Q: The target is the short-chain dehydrogenase/reductase SDR from Mycolicibacterium smegmatis.

Target sequence: MSSEPSISDGARKIDAELGSVDVLVNNAAVALLAPATEYTTTDWDTTMATNLRGVFLCTREFGRGMVDRGWGRVVNIASQNAIQGIGGHVAYSAAKAGILGMSRVLAAEWGPHGVTVNCASPTLVDTPMSRATWPDAARAQVIERIPTRRLATFDDVTSTVLYLAGEGAGMVNGHNFVVDGGASVAF

Starting binder: SIRVDVRPGDNVLLAVHVPAPENIDGDDDDEIAAQVAETLALMRNRERHLREAGIRVLLYVFKH

The two are predicted to dock like this:
């Protein structure tokens, strides 16, 4: 309920600072994990409000200006968990899969106005937070299943985001750009 | 110099989405800060080149 006033307040501050938004990158990664049989309605609602509904509301707010100006790029950071399942992630994966569906609809509606909407879906990214979260043995198991035999880096994700945000990506629209070294297409 | 694909002069918003304080433990400020830092890191290796192209990058945290 409080999301719409927060979006309006944010839009005013962002307009004062930037004037207009040409490229929107959405990152929403709340992960409240529990087995599905024990998953609470509260954790589900929090995950959906943050990782899905909030992204939509923000994208609608700034997308309107992009459509009116006839140019824009929206890049939603999703996850390989939008297309693969792992235990404990029922709400996280549902929200990320929802981002894929929402992005396709926005791509269809906004494409005639020069605005593209795409997703970047990385595998495990090697960051201080992921190193603190996952033991070395778990990280090694993930690496063994990735054909390129390493985790994604910030630079891998940045390169994809900047390409999708650029003028040269105008025919890439509604796409889920998977950044996983081939993990999702290999045994 | 390295060229970036983003149009020179474009304004980039990095929107970070986090739960409203009433929906999470108040001790999660460190996790929010880490998420913000990681979102900024998406552009860190390109920050100089983006600035030289006149591309402005703003990070904003939305609470839901």
């Amino acid at each position: 309920m409080s999301s719409e006033p927060s979006i309006s307040d944010g839009a005013r501050k962002i307009d004062a600072e930037l004037g207009s938004v040409d490229v929107l990158v959405n990152n929403a990664a709340v992960a409240l994990l529990a087995p599905a049989t024990e998953y609470t309605t509260t954790d589900w609602d929090t995950t959906m409000a943050t990782n899905l509904r909030g992204v939509f509301l923000c994208t609608r707010e700034f997308g309107r200006g992009m459509v009116d100006r006839g140019w824009g790029r929206v890049v939603n950071i999703a996850s390989q968990n939008a297309i693969q399942g792992i235990g404990g992630h029922v709400a996280y994966s549902a929200a990320k899969a929802g981002i894929l569906g929402m992005s396709r609809v926005l791509a269809a509606e906004w494409g005639p106005h020069g605005v593209t909407v795409n997703c970047a879906s990385p595998t495990l990214v090697d960051t201080p937070m992921s190193r603190a979260t996952w033991p070395d043995a778990a990280r090694a198991q993930v690496i063994e299943r990735i054909p390129t035999r390493r985790l994604a880096t910030f630079d891998d994700v940045t390169s994809t985001v900047l390409y999708l945000a650029g003028e040269g990506a105008g025919m890439v629209n509604g796409h889920n750009f998977v950044v996983d070294g081939g993990a999702s297409v290999a045994f | 110099s390295i060229r970036v694909d983003v149009r020179p002069g474009d304004n980039v918003l990095l929107a970070v989405h986090v739960p409203a304080p009433e929906n999470i433990d108040g001790d999660d400020d460190d996790e929010i800060a880490a998420q913000v830092a990681e979102t900024l890191a998406l552009m860190r290796n390109r920050e100089r080149h983006l600035r030289e192209a006149g591309i402005r990058v703003l990070l904003y945290v939305f609470k839901h």

A: Every structure here, and every gain, loss or tie, is computed rather than measured.

Q: What do valine in place of Thr39 and alanine in place of Leu42, both in the binder's first helix, do to the strength of the complex?

A: They are predicted to weaken it. Thr39 hydrogen-bonds to the target's Asn27, which valine's side chain cannot do. Leu42 packs against target Val157, while the shorter alanine meets Phe154 instead, and binder Met43 loses target Leu162. Either the missing bond or the reduced bulk could be responsible. The starting binder remains the parent sequence.

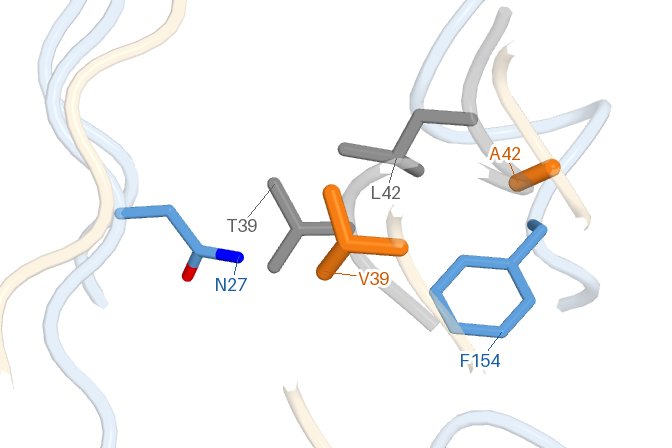
Valine in place of Thr39 and alanine in place of Leu42 near target Asn27 and Phe154, with old side chains gray, new ones orange and target residues blue. Throughout, dashed lines are the polar contacts of just the one model drawn; only those that persist from model to model count as bonds in the text.

Q: Do alanine in place of Asp29 and glutamine in place of Thr39 improve binding, or are they a liability?

A: They improve predicted binding. Glutamine keeps the hydrogen bond to target Asn27 and also reaches target Ala29, so a longer polar side chain seems to suit this spot. The binder's position 29, in the same helix, makes no lasting contact either way, though nearby Asp28 and Ile32 now meet target Leu32. Both mutations carry forward, with the credit undivided.

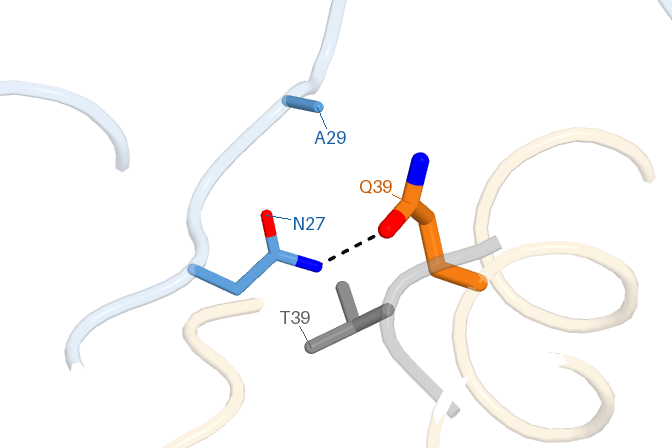
Glutamine in place of Thr39, with target Asn27 and Ala29.

Q: Is a mutant with proline in place of Ala15 and asparagine in place of His49 likely to gain or lose affinity?

A: It is predicted to lose a great deal. Ala15, in the binder's first strand, pairs its backbone with target Val25 and Asn27. Proline rests against Leu24, Val25 and Asn26 of the target, but it has no backbone NH, and the pairing at this position disappears. That is the likelier cause, since His49 in the helix only grazes target Asp155 before the change.

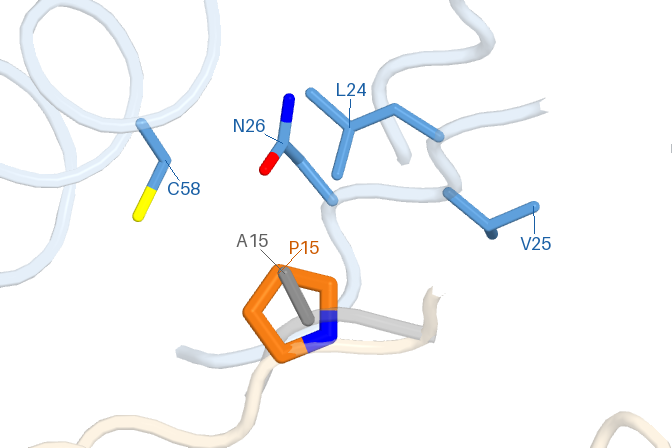
Proline in place of Ala15, with target Leu24, Val25, Asn26 and Cys58.

Q: How does a mutant with isoleucine in place of Arg46 and leucine in place of Lys63 stack up against the parent sequence?

A: Ahead of it, by prediction. On the helix, isoleucine gives up arginine's hydrogen bond to target Thr158 and its contact with Phe154, packing against Thr158 and Val161 instead. An uncharged side chain may suit this partly nonpolar patch. Binder Ile2 also settles against target Asp155, Thr158 and Ser159. Position 63, in the second strand, stays marginal to the interface, but its share cannot be separated. Both mutations join the parent sequence.

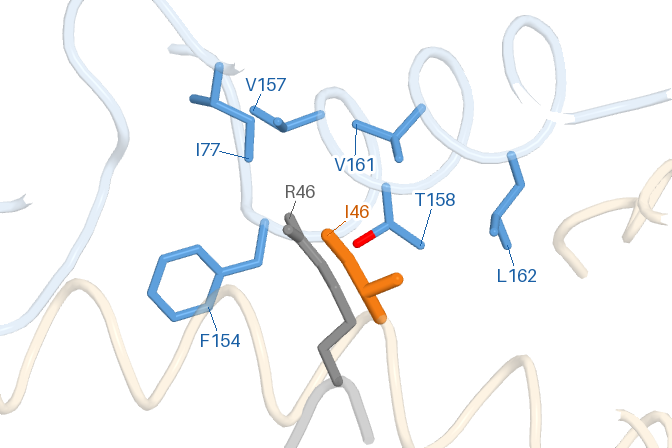
Isoleucine in place of Arg46, with target residues including Phe154, Thr158 and Val161.

Q: Should I expect lysine in place of Arg7 and arginine in place of Glu31 to leave binding intact, or change it?

A: Expect it to stay intact. Lysine, in the binder's opening loop, keeps the contact with target Trp71 but loses Glu167. Position 31 on the helix only skims the target with either charge, which may explain why the reversal is tolerated. Neither mutation is kept.

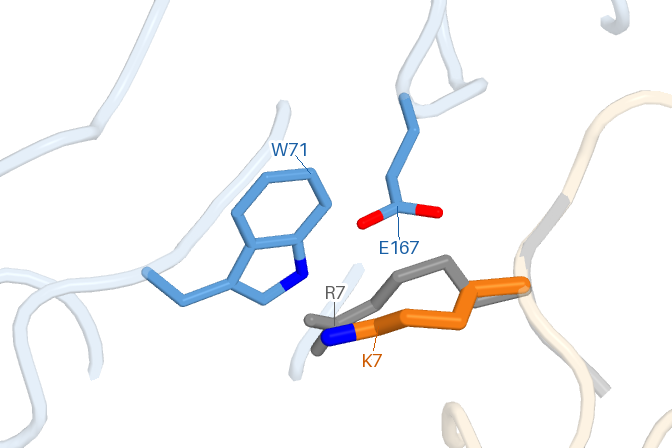
Lysine in place of Arg7, with target Trp71 and Glu167.

Q: True or false: threonine in place of Ile46, with lysine in place of Arg56, would outperform the parent sequence.

A: False, the two are predicted to tie. Threonine trades target Val161 for Leu162 and hydrogen-bonds to Thr158, so position 46 apparently need not be strictly hydrophobic. Lys56, in a binder loop, packs against target Leu18 and bonds to its backbone, where arginine hardly reaches. The parent sequence stands.

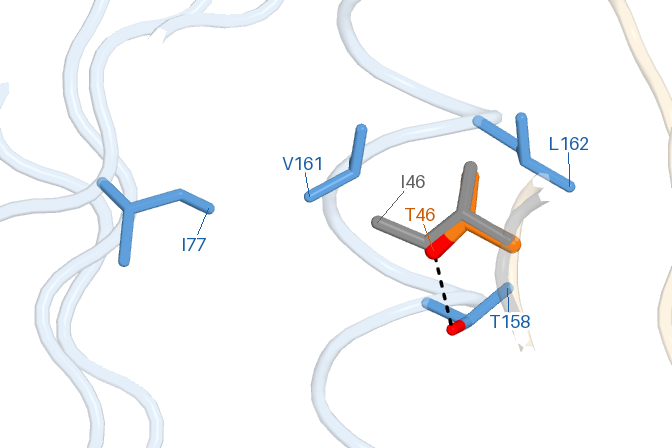
Threonine in place of Ile46, with target Ile77, Thr158, Val161 and Leu162.

Q: What do asparagine in place of Asp5 and methionine in place of Ala15 do to the strength of the complex?

A: Nothing notable in the prediction, so neither is adopted. Loop position 5 stays on the fringe. Methionine preserves the backbone pairing with target Val25 and Asn27 and reaches target Cys58 and Phe62, while the binder's own Tyr60 and Phe62 shed some contacts. Set beside proline, this suggests that the backbone matters more than side-chain size at position 15.

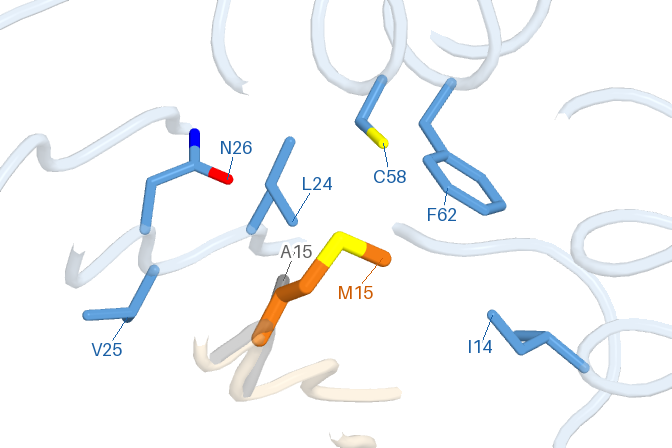
Methionine in place of Ala15, with target residues including Val25, Cys58 and Phe62.

Q: Do valine in place of Glu38 and leucine in place of Ala41 help binding, or are they a liability?

A: Neither; the pair is predicted to be neutral and is set aside. On the helix, valine drops glutamate's hydrogen bond to target Thr127 but still touches Met129. Leucine lies against target Phe154 just as alanine does, so its extra bulk finds no new partner.

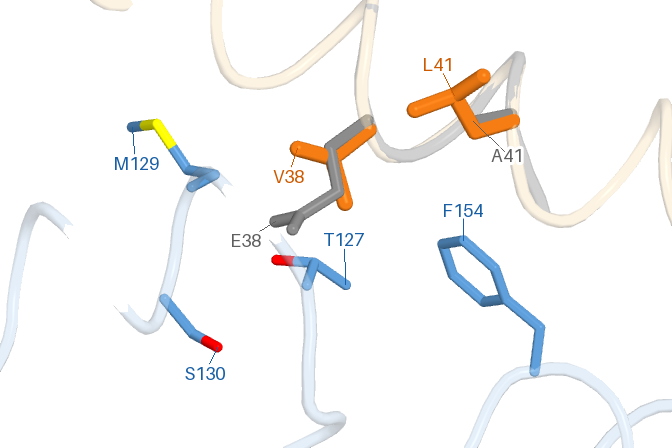
Valine in place of Glu38 and leucine in place of Ala41, with target Thr127, Met129, Ser130 and Phe154.

Q: Would glutamate in place of Gln35, with methionine in place of Ile46, gain or lose affinity?

A: Likely neither; predicted affinity holds. Gln35 on the helix hydrogen-bonds to the backbone of target Ala31 and touches Met129. Glutamate loses those interactions and lies along target Ala29, Val30 and Ala31. Methionine covers Thr158 and Val161 as isoleucine does, a plausible like-for-like swap. The parent sequence is unchanged.

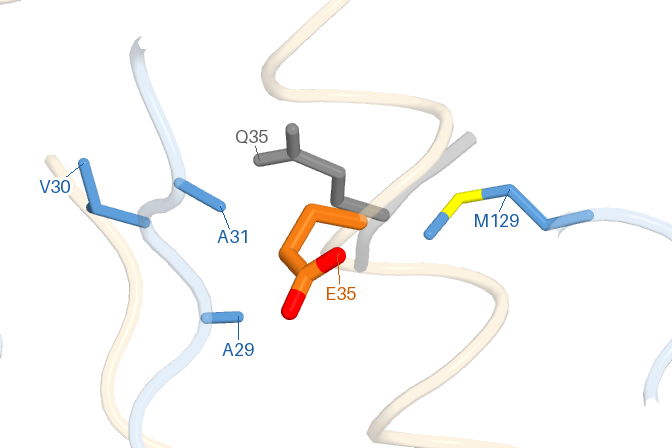
Glutamate in place of Gln35, with target Ala29, Val30, Ala31 and Met129.

Q: How does a mutant with lysine in place of Leu42 and arginine in place of Tyr60 compare with the parent sequence?

A: Roughly level in the prediction, and it is not kept. Lysine retains leucine's contacts with target Phe154 and Val157, probably through its long hydrocarbon stem, which alanine lacks. In the second strand, arginine keeps target Ile14 but gives up Gly10 and Lys13, with no evident net cost.

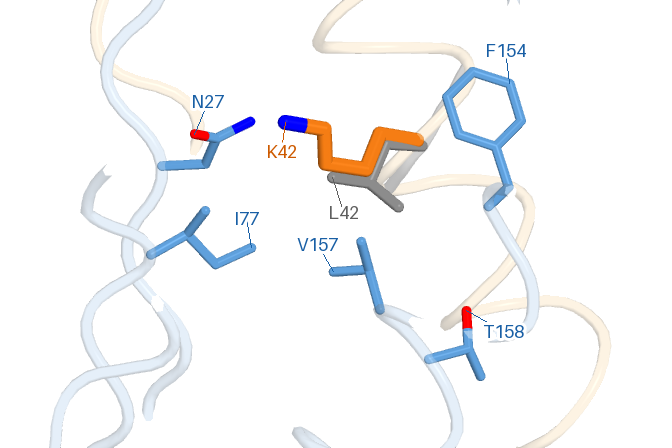
Lysine in place of Leu42, with target residues including Phe154, Val157 and Thr158.

Q: Should I expect alanine in place of Arg3 and glutamine in place of Val12 to leave binding intact, or change it?

A: Expect a large change for the worse. Val12, in the first strand, packs against target Val23, whereas glutamine loses that contact and only brushes Asp22. Loop position 3 hardly meets target Leu162 before or after. Suspicion therefore falls on replacing a nonpolar, strand-favoring residue with a polar one where the chains pair.

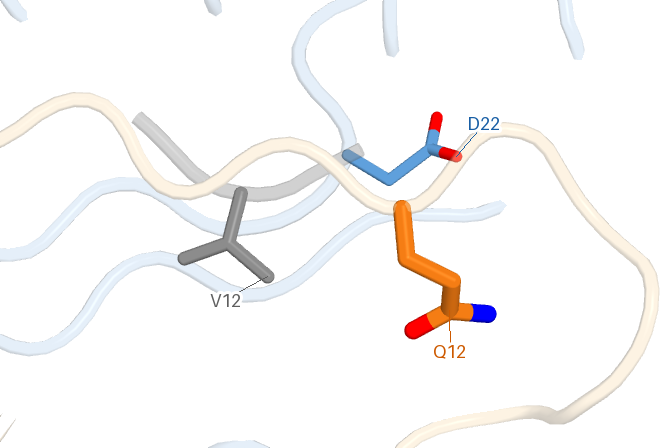
Glutamine in place of Val12, with target Asp22.

Q: True or false: aspartate in place of Glu38, with phenylalanine in place of Leu63, would beat the parent sequence.

A: False, the prediction is a tie. The shorter acid still hydrogen-bonds to target Thr127 and touches Met129. Phe63 bonds to target Ser6 through its backbone, an interaction that needs no aromatic ring. Neither mutation carries forward.

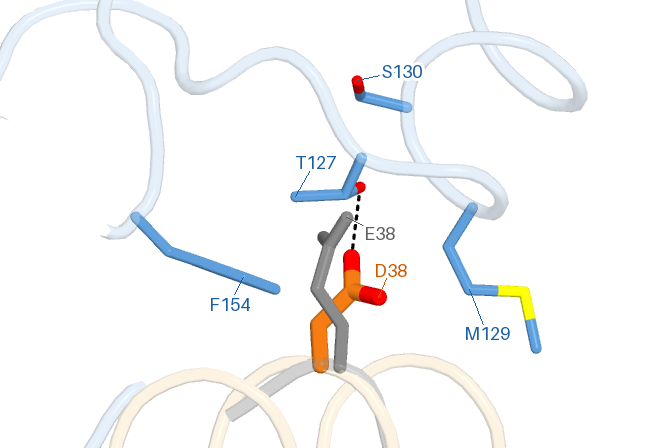
Aspartate in place of Glu38, with target Thr127, Met129, Ser130 and Phe154.

Q: What do alanine in place of Glu38 and tyrosine in place of Leu58 do to the strength of the complex?

A: Nothing notable is predicted, and the parent sequence stays. Alanine keeps target Met129 while losing the bond to Thr127, which again looks dispensable. In the second strand, tyrosine covers the same target residues as leucine: Ile14, Glu17 and Leu18.

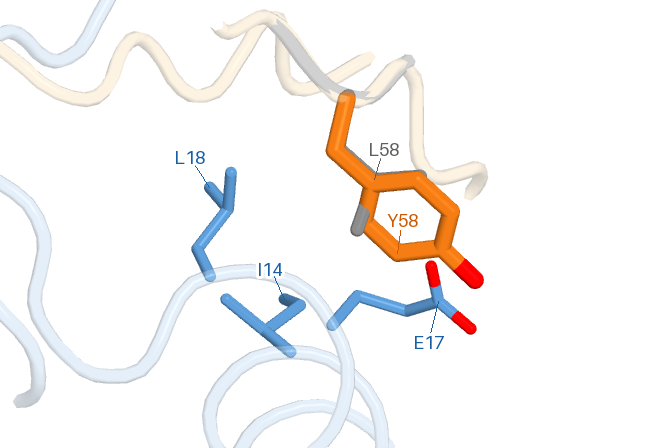
Tyrosine in place of Leu58, with target Ile14, Glu17 and Leu18.

Q: Do glutamine in place of Arg3 and lysine in place of Arg56 improve binding, or hurt it?

A: Neither; they are computed to be neutral and are left out. Lysine again bonds to the backbone of target Leu18 without a net gain. Glutamine, like arginine, scarcely reaches target Leu162. Since Arg3 can be replaced here, the earlier large loss points more toward position 12, though it is not isolated.

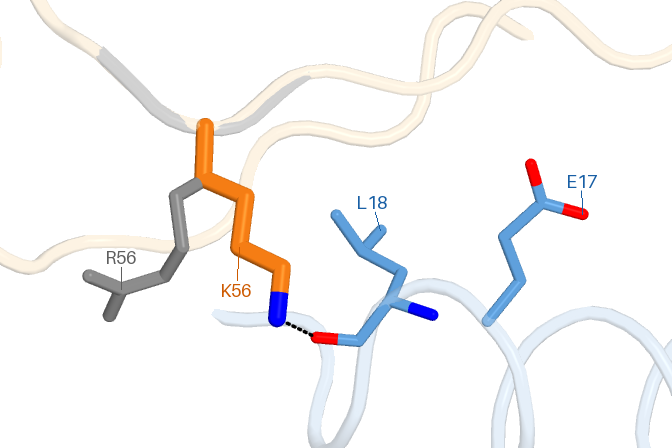
Lysine in place of Arg56, with target Glu17 and Leu18.

Q: Is a mutant with isoleucine in place of Val16 and alanine in place of Glu38 likely to gain or lose affinity?

A: Likely neither; affinity is expected to hold, and the mutant is not kept. Position 16, in the first strand, only grazes target Asn27 with either residue. Ala38 loses target Thr127 and is barely within reach of Met129 and Phe154, further suggesting that little rests on this side chain.

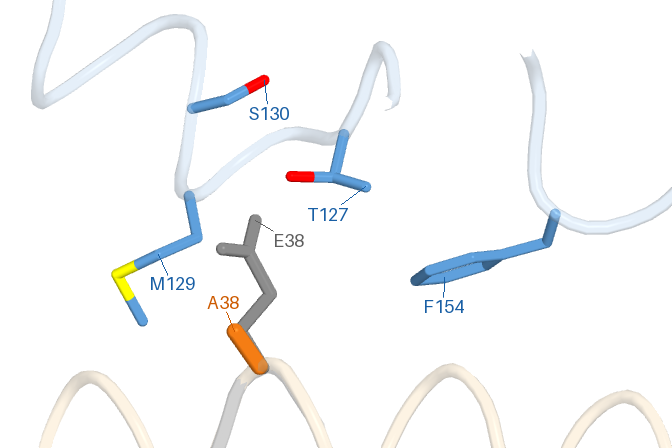
Alanine in place of Glu38, with target Thr127, Met129, Ser130 and Phe154.

Q: Which design comes out best overall?

A: The one with alanine in place of Asp29, glutamine in place of Thr39, isoleucine in place of Arg46 and leucine in place of Lys63. It is predicted to bind far better than the starting binder, with a confidently modelled interface.

Final binder: SIRVDVRPGDNVLLAVHVPAPENIDGDDADEIAAQVAEQLALMRNIERHLREAGIRVLLYVFLH

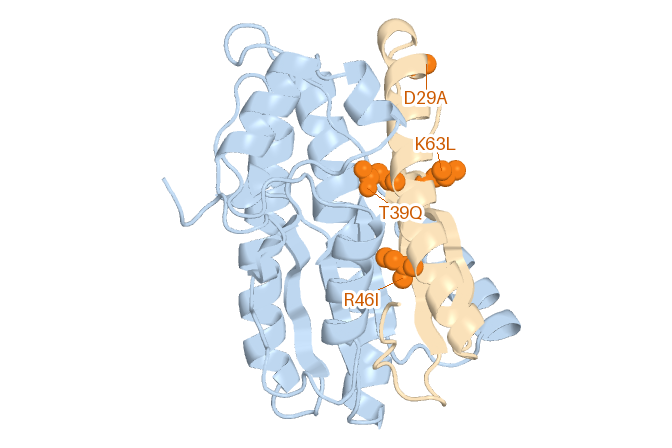
The whole final complex, with the target pale blue, the binder pale orange and the side chains that differ from the start as orange spheres.

Q: What does this target want from a binder?

A: The predictions favor a strand whose backbone, at binder positions 11, 13, 15 and 17, pairs with the target from Asp22 to Asn27. Position 12 seems to need a nonpolar side chain against target Val23, while position 15 accepts alanine or methionine. In the second strand, large side chains at 58, 60 and 62 cover the target helix around Ile14.

On the binder's helix, they favor a polar residue such as glutamine at 39 for target Asn27, a long side chain at 42 for Phe154 and Val157, and an uncharged one at 46 beside Thr158. Position 38 is permissive. Avoid proline at 15, glutamine at 12, and valine at 39 combined with alanine at 42. Because the mutations come in pairs, each single-position preference remains an inference.